User: How can a nanobody cover a patch of aromatic and aliphatic side chains while also accommodating the charged groups around it? That is the problem at this site on a WGR domain-containing protein from Prochlorococcus.

The target sequence, possibly one domain of the protein, is: MEKFTLINKARSRIKVFEPFEDSSKNSYMVNAILISYGCVFKRSSKPVMKGSRVESIEEARNEYKKLLEQGWEKTYRFNSFFKKNGG

The starting nanobody is: EVQLLESGGGLVQPGGSLRLSCAASGFTVGSYYMSWVRQAPGKGPEWVSGISGNSGRTYYADSVKGRFTISRDNSKNTLYLQMNSLRAEDTAVYYCARTTMFDILNGPEYRGQGTLVTVSS

Predicted starting complex, target first:
């Protein structure tokens, strides 16, 4: 499943949403979301990732909606970086 | 334009079988995680089964494991759900969905109208 990246208005920070996979191996179900956050430098295709947290699907949806209200928008700018490094 | 069209639902007795189909257009089903989700009357949606786009690996909810089989036919761009040993609790509207992070965050953008399965004696 492809990663979903938001960038803020100032284009200085990103948040990356992806399914959290439990290493139990018994089921490939999306029941939690890994949200990674990082900093972006102007004209760079390489973000500097700072950390991550796991949230429930409901919590992730609420954060996503709040970020959109704050002017964060979908970006594809870093898809090559994430595809090569975590693909 | 992405479209999904479910079919194959109907009325069936307990222990019976049905095969659901999901005809897709606007994308290649073999390239995406595809899912079946069901919604019983008065309940929230329940994930039933999924198939990965790259490996074709299949996944099932515990409630249907051993009775349901997900498959796809890439030449027909169609997803299937074979449902055997049906029980009254399987009564629901069944939807196929292309499962992306967008769909998880926003609710399904790419799902069909659903097909009703009723299991009743």

Reply: Burying nonpolar surface is favorable when the shapes match, whereas burying a charge without a partner is costly. All structures and outcomes here are predictions from scoring a modeled interface, not measurements. Numbering is sequential along each chain, with no antibody scheme.

User: The first trial is L105E, in the binder's CDR3. How does it fare?

Reply: It is predicted to bind worse than the start. The leucine lies against target F4, F17, A60 and Y64, while the glutamate variant has no reliable pose. A carboxylate probably pays too much to shed its water in this nonpolar pocket. L105 stays.

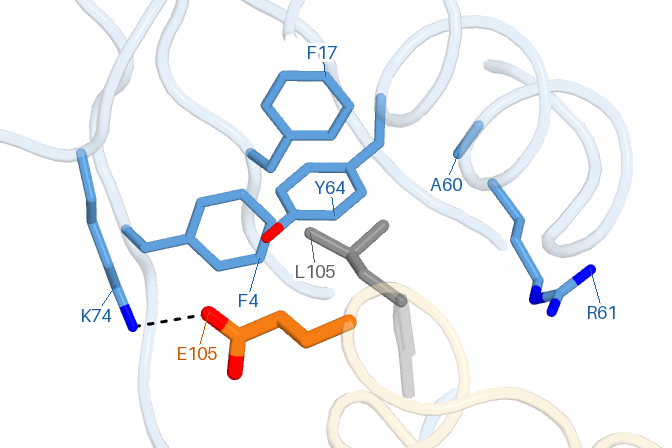
L105E near target F4, F17, A60 and Y64, with the old side chain gray, the new one orange and target residues blue. Here and below, any dashes link polar atoms that lie close in one sampled model; a bond that most other predictions lack is treated as absent in the text.

User: What about Y59E/P108K?

Reply: The pair is superior by the score and becomes the best design so far. In CDR2, Y59 gives up its contact with target Y28, and neither new side chain finds a steady partner. The pose shifts, however, bringing binder framework residues V37 and P45 against Y28. That may explain the gain, though neither substitution can be credited alone.

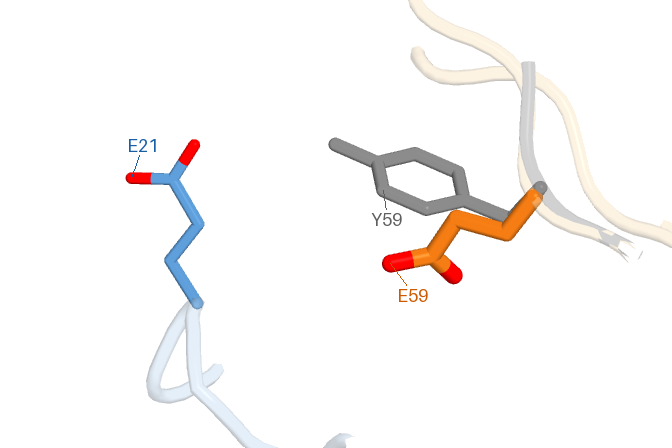
Y59E near target E21, with the old binder laid onto the new pose.

User: With that pair carried forward, what does M101L do?

Reply: It is inferior by the score. In CDR3, M101 reaches target M1, F4, F17, E18, P19 and I33, and leucine keeps all but P19. Elsewhere, binder L105 gains target R61 and binder P45 loses target Y28. Flexible, unbranched methionine seems to follow this surface better, and it stays.

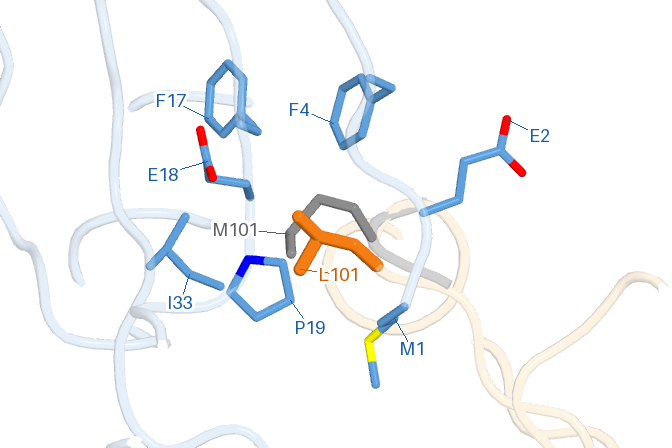
M101L among target M1, F4, F17, E18, P19 and I33.

User: And F102E, next door?

Reply: This variant is predicted to bind better and is carried forward. Phenylalanine touches target F4, while glutamate keeps that contact and adds a salt bridge to target K74. Binder W47 also meets target M29. The position appears to sit at the patch's edge, where glutamate's methylenes can cover a ring while its charge reaches a lysine.

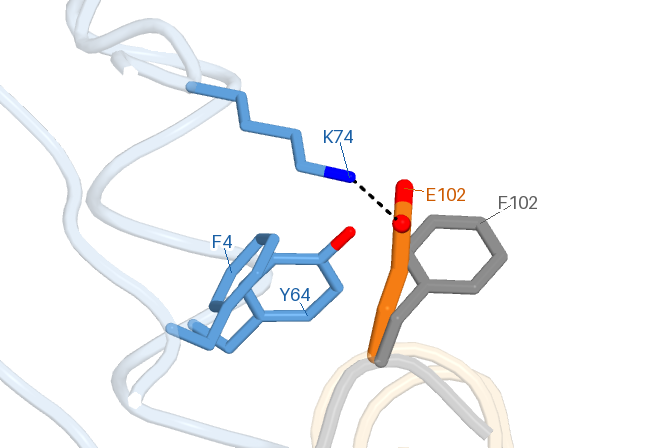
F102E beside target F4, Y64 and K74.

User: How does T99I compare?

Reply: It is about level with the best design so far. This CDR3 side chain trades target M1 for Y28, and binder W47 loses target M29. The gains and losses may simply cancel, and T99 is retained.

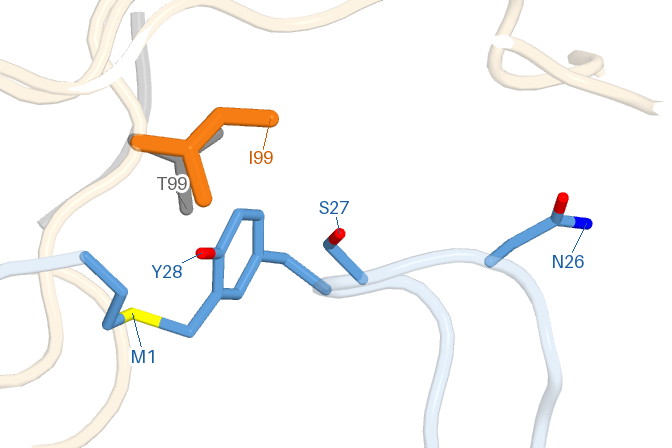
T99I near target M1, N26, S27 and Y28.

User: What happens with S35A/I104F/E109I?

Reply: Predicted binding is far worse, so none is kept. In CDR3, I104 touches target M1 and V30. Phenylalanine keeps V30 and the backbone hydrogen bond to target R61, but exchanges M1 for I33 and I57. Binder T99 also loses M1. Binder positions 35 and 109 have no steady contact before or after. Uncovering target M1 may be costly, but the trial cannot separate the substitutions.

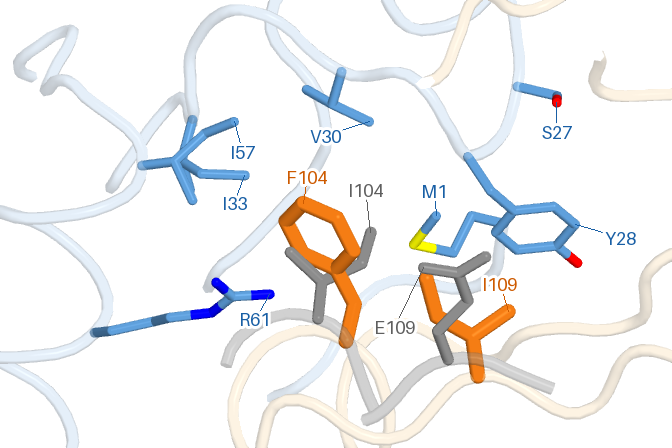
I104F and E109I with target M1, V30, I33, I57 and R61.

User: What of A97F/M101R, both in CDR3?

Reply: It is far inferior by the score and is dropped. A97 has no stable target contact, whereas M101 lies across the nonpolar patch, and the variant cannot be placed with confidence. Arginine may bury an unpaired charge, or phenylalanine may crowd the base of the loop.

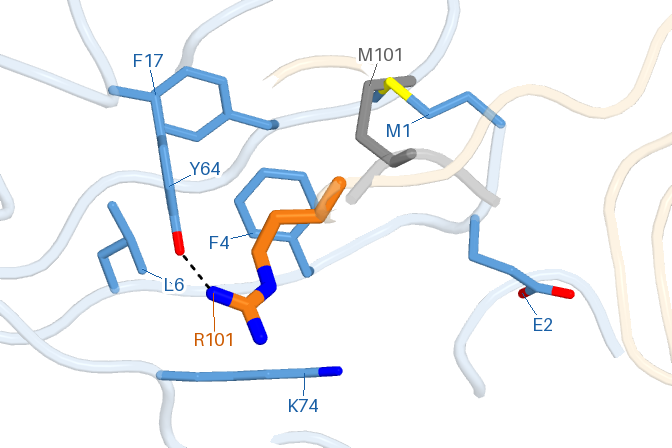
M101R near target M1, F4, F17 and Y64.

User: How does R57L/L105I do?

Reply: It is predicted to bind far worse, and neither substitution is kept. R57 in CDR2 has no lasting partner to lose, while L105 occupies the pocket between the target's strands and helix. With no dependable pose for the variant, a poor fit of isoleucine is only a suspicion from this pair.

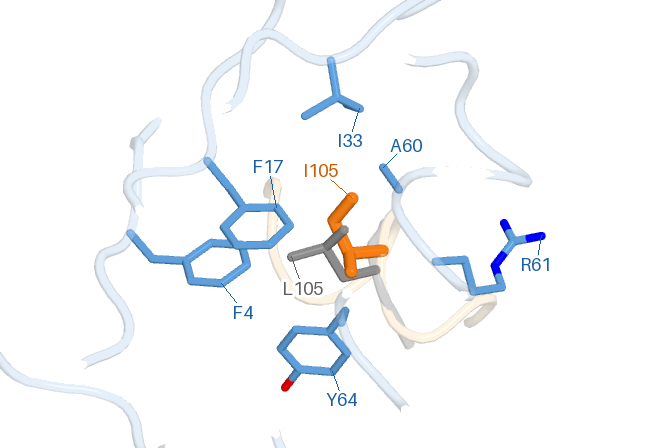
L105I among target F4, F17, I33, A60 and Y64.

User: And T99Y/M101R/L105F?

Reply: That combination is far inferior by the score and is set aside. The original side chains together cover the target from M1 across F4 and F17 to Y64, and no convincing pose emerges once they are replaced. All three replacements are larger and one is charged, so crowding and charge burial are both plausible.

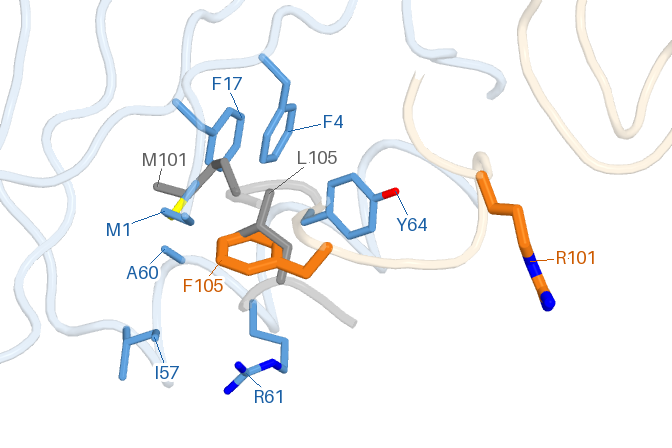
L105F and M101R near target M1, F4, F17, A60 and Y64.

User: What does T100S/N106L/G107E do in CDR3?

Reply: It is predicted to bind better and becomes the best design so far. Where glycine only grazes target R61, E107 rests against it and forms a salt bridge. L106 still touches target Y64 but loses asparagine's hydrogen bond, and position 100 just brushes target M1 either way. Binder Y33 also gains target S27, whose backbone now hydrogen bonds with binder E59. The charge pair is an attractive explanation, though it is not isolated.

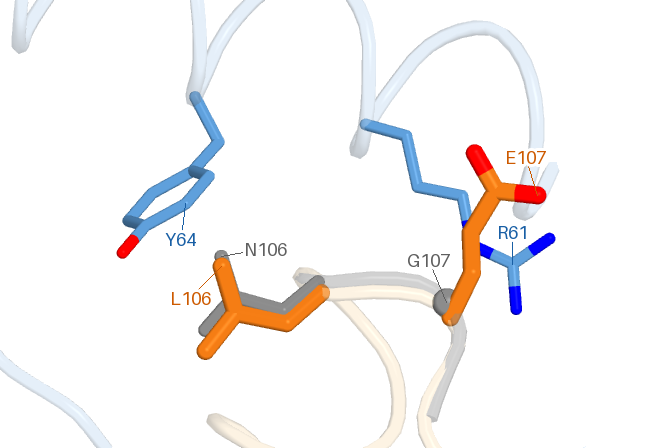
N106L and G107E beside target R61 and Y64.

User: On that design, how does E102Y fare?

Reply: By the score it is far inferior, so E102 stays. Tyrosine maintains contact with target F4 but loses the salt bridge to K74, and a hydrogen bond from binder N54 to target E2 also goes. Both aromatic residues tried here trail glutamate, which suggests that the charge matters more than a ring.

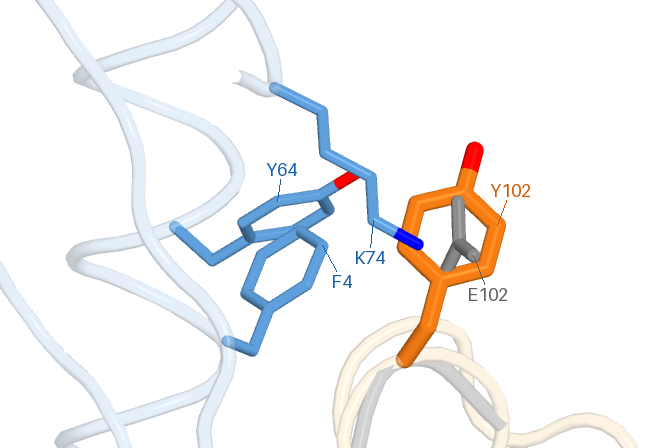
E102Y beside target F4, Y64 and K74.

User: What about Y33K, in CDR1?

Reply: The prediction is worse binding. Tyrosine lies against target S27 and Y28, whereas lysine offers only a hydrogen bond to S27. Binder E107 gains a salt bridge to target K65, but binder N54 loses its bond to target E2. A broad ring probably covers this target loop better, and Y33 remains.

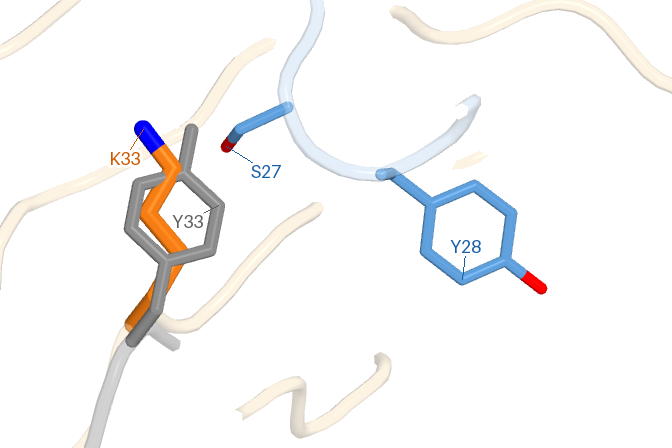
Y33K beside target S27 and Y28.

User: How does L105T fare?

Reply: It is predicted to bind far worse, and L105 stays. Leucine's contacts with target F4, F17, A60 and Y64 give way to an uncertain pose. Threonine is shorter and polar, so it probably underfills the pocket.

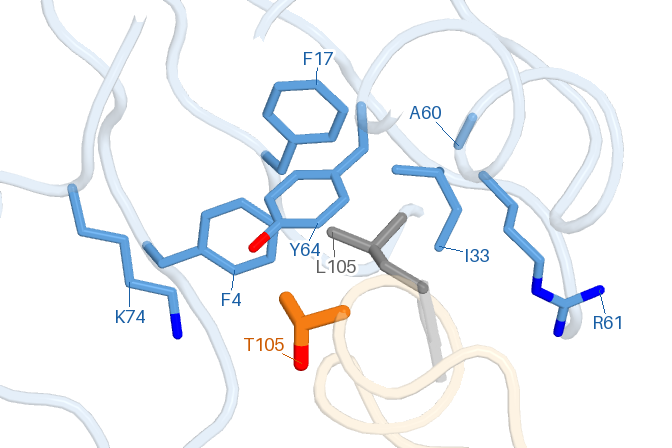
L105T among target F4, F17, A60 and Y64.

User: And N54G/S55G, in CDR2?

Reply: The pair is inferior by the score and is not kept. N54 hydrogen bonds to target E2 and touches K83, and glycine does neither. Position 55 has no steady contact in either form. Binder E59 also loses its bond to target S27, although binder E107 gains a salt bridge to target K65. Lost polar contacts and a floppier loop could both contribute.

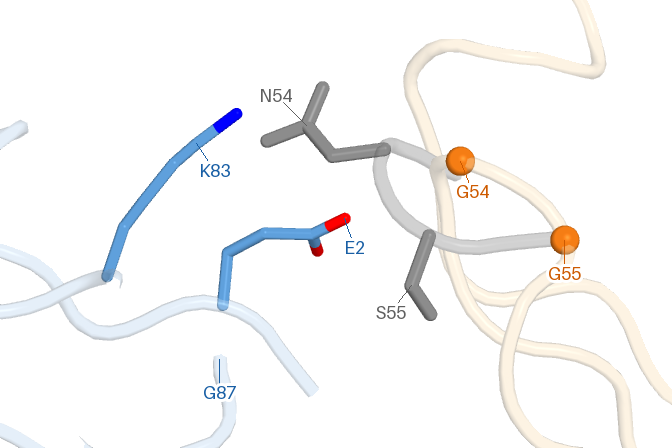
N54G and S55G near target E2, K83 and G87.

User: What happens with Y33L/A97S/L105G?

Reply: It is far inferior by the score and is dropped. The substitutions remove the ring lying on target S27 and Y28, alter a marginal contact with Y28, and take away the pocket-filling leucine side chain. No trustworthy pose results, and an empty pocket is a likely cause, though the trial does not isolate it.

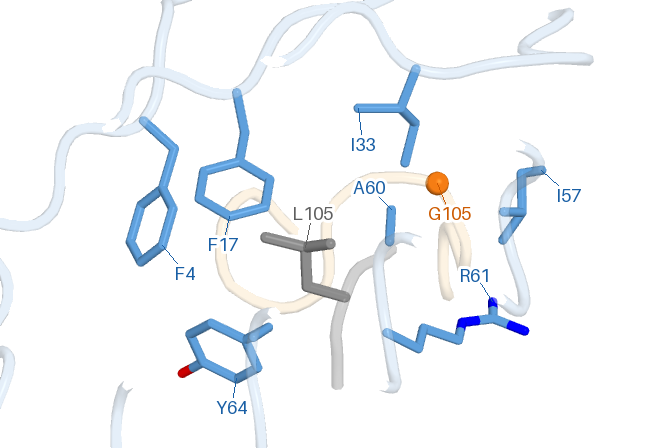
L105G near target F4, F17, A60 and Y64, with the variant laid onto the earlier design's pose.

User: How does L106N compare?

Reply: It is predicted to bind better and is kept. Both side chains touch target Y64, but asparagine restores the hydrogen bond. This suggests that T100S/N106L/G107E gains despite its leucine, through one or both of the other substitutions.

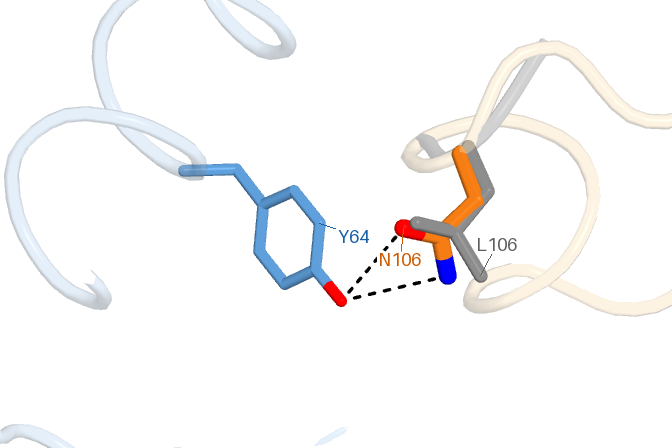
L106N beside target Y64.

User: What does L105I do on its own?

Reply: It is far inferior by the score, so leucine stays. Isoleucine still reaches target F4, F17, A60 and Y64 and even adds I33, so the contacts do not explain the loss. Branching next to the backbone may strain the loop or spoil the fit.

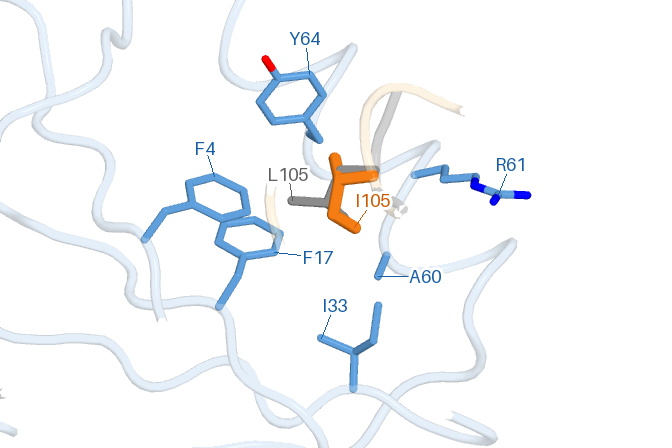
L105I among target F4, F17, I33, A60 and Y64.

User: Which design is best overall, and what does this target want?

Reply: The best carries Y59E/T100S/F102E/G107E/P108K and is predicted to bind far better than the start, with a confidently modeled interface. Its sequence is: EVQLLESGGGLVQPGGSLRLSCAASGFTVGSYYMSWVRQAPGKGPEWVSGISGNSGRTEYADSVKGRFTISRDNSKNTLYLQMNSLRAEDTAVYYCARTSMEDILNEKEYRGQGTLVTVSS

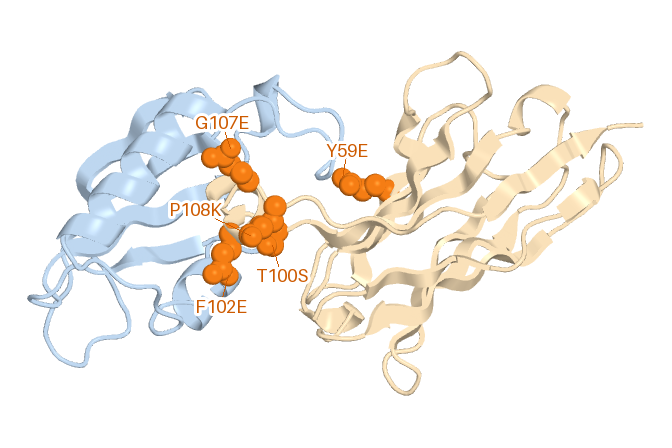
The final complex, with the target pale blue, the binder pale orange and side chains that differ from the start as orange spheres.

The predictions favor a nonpolar CDR3 center: methionine at 101 across the target's strands, leucine at 105 against target F4, F17, A60 and Y64, and probably isoleucine at 104 on target M1 and V30.

Around it they favor matched polar groups: binder E102 with target K74, binder N106 with target Y64 and, less certainly, binder E107 near target R61 and K65 and binder N54 with target E2. Tyrosine at binder position 33 suits the target loop at S27 and Y28.

They disfavor aromatic residues at 102, leucine at 101 or 106, and every replacement tried at 105, even leucine's isomer. Combinations that add bulk or charge to the center also fare poorly.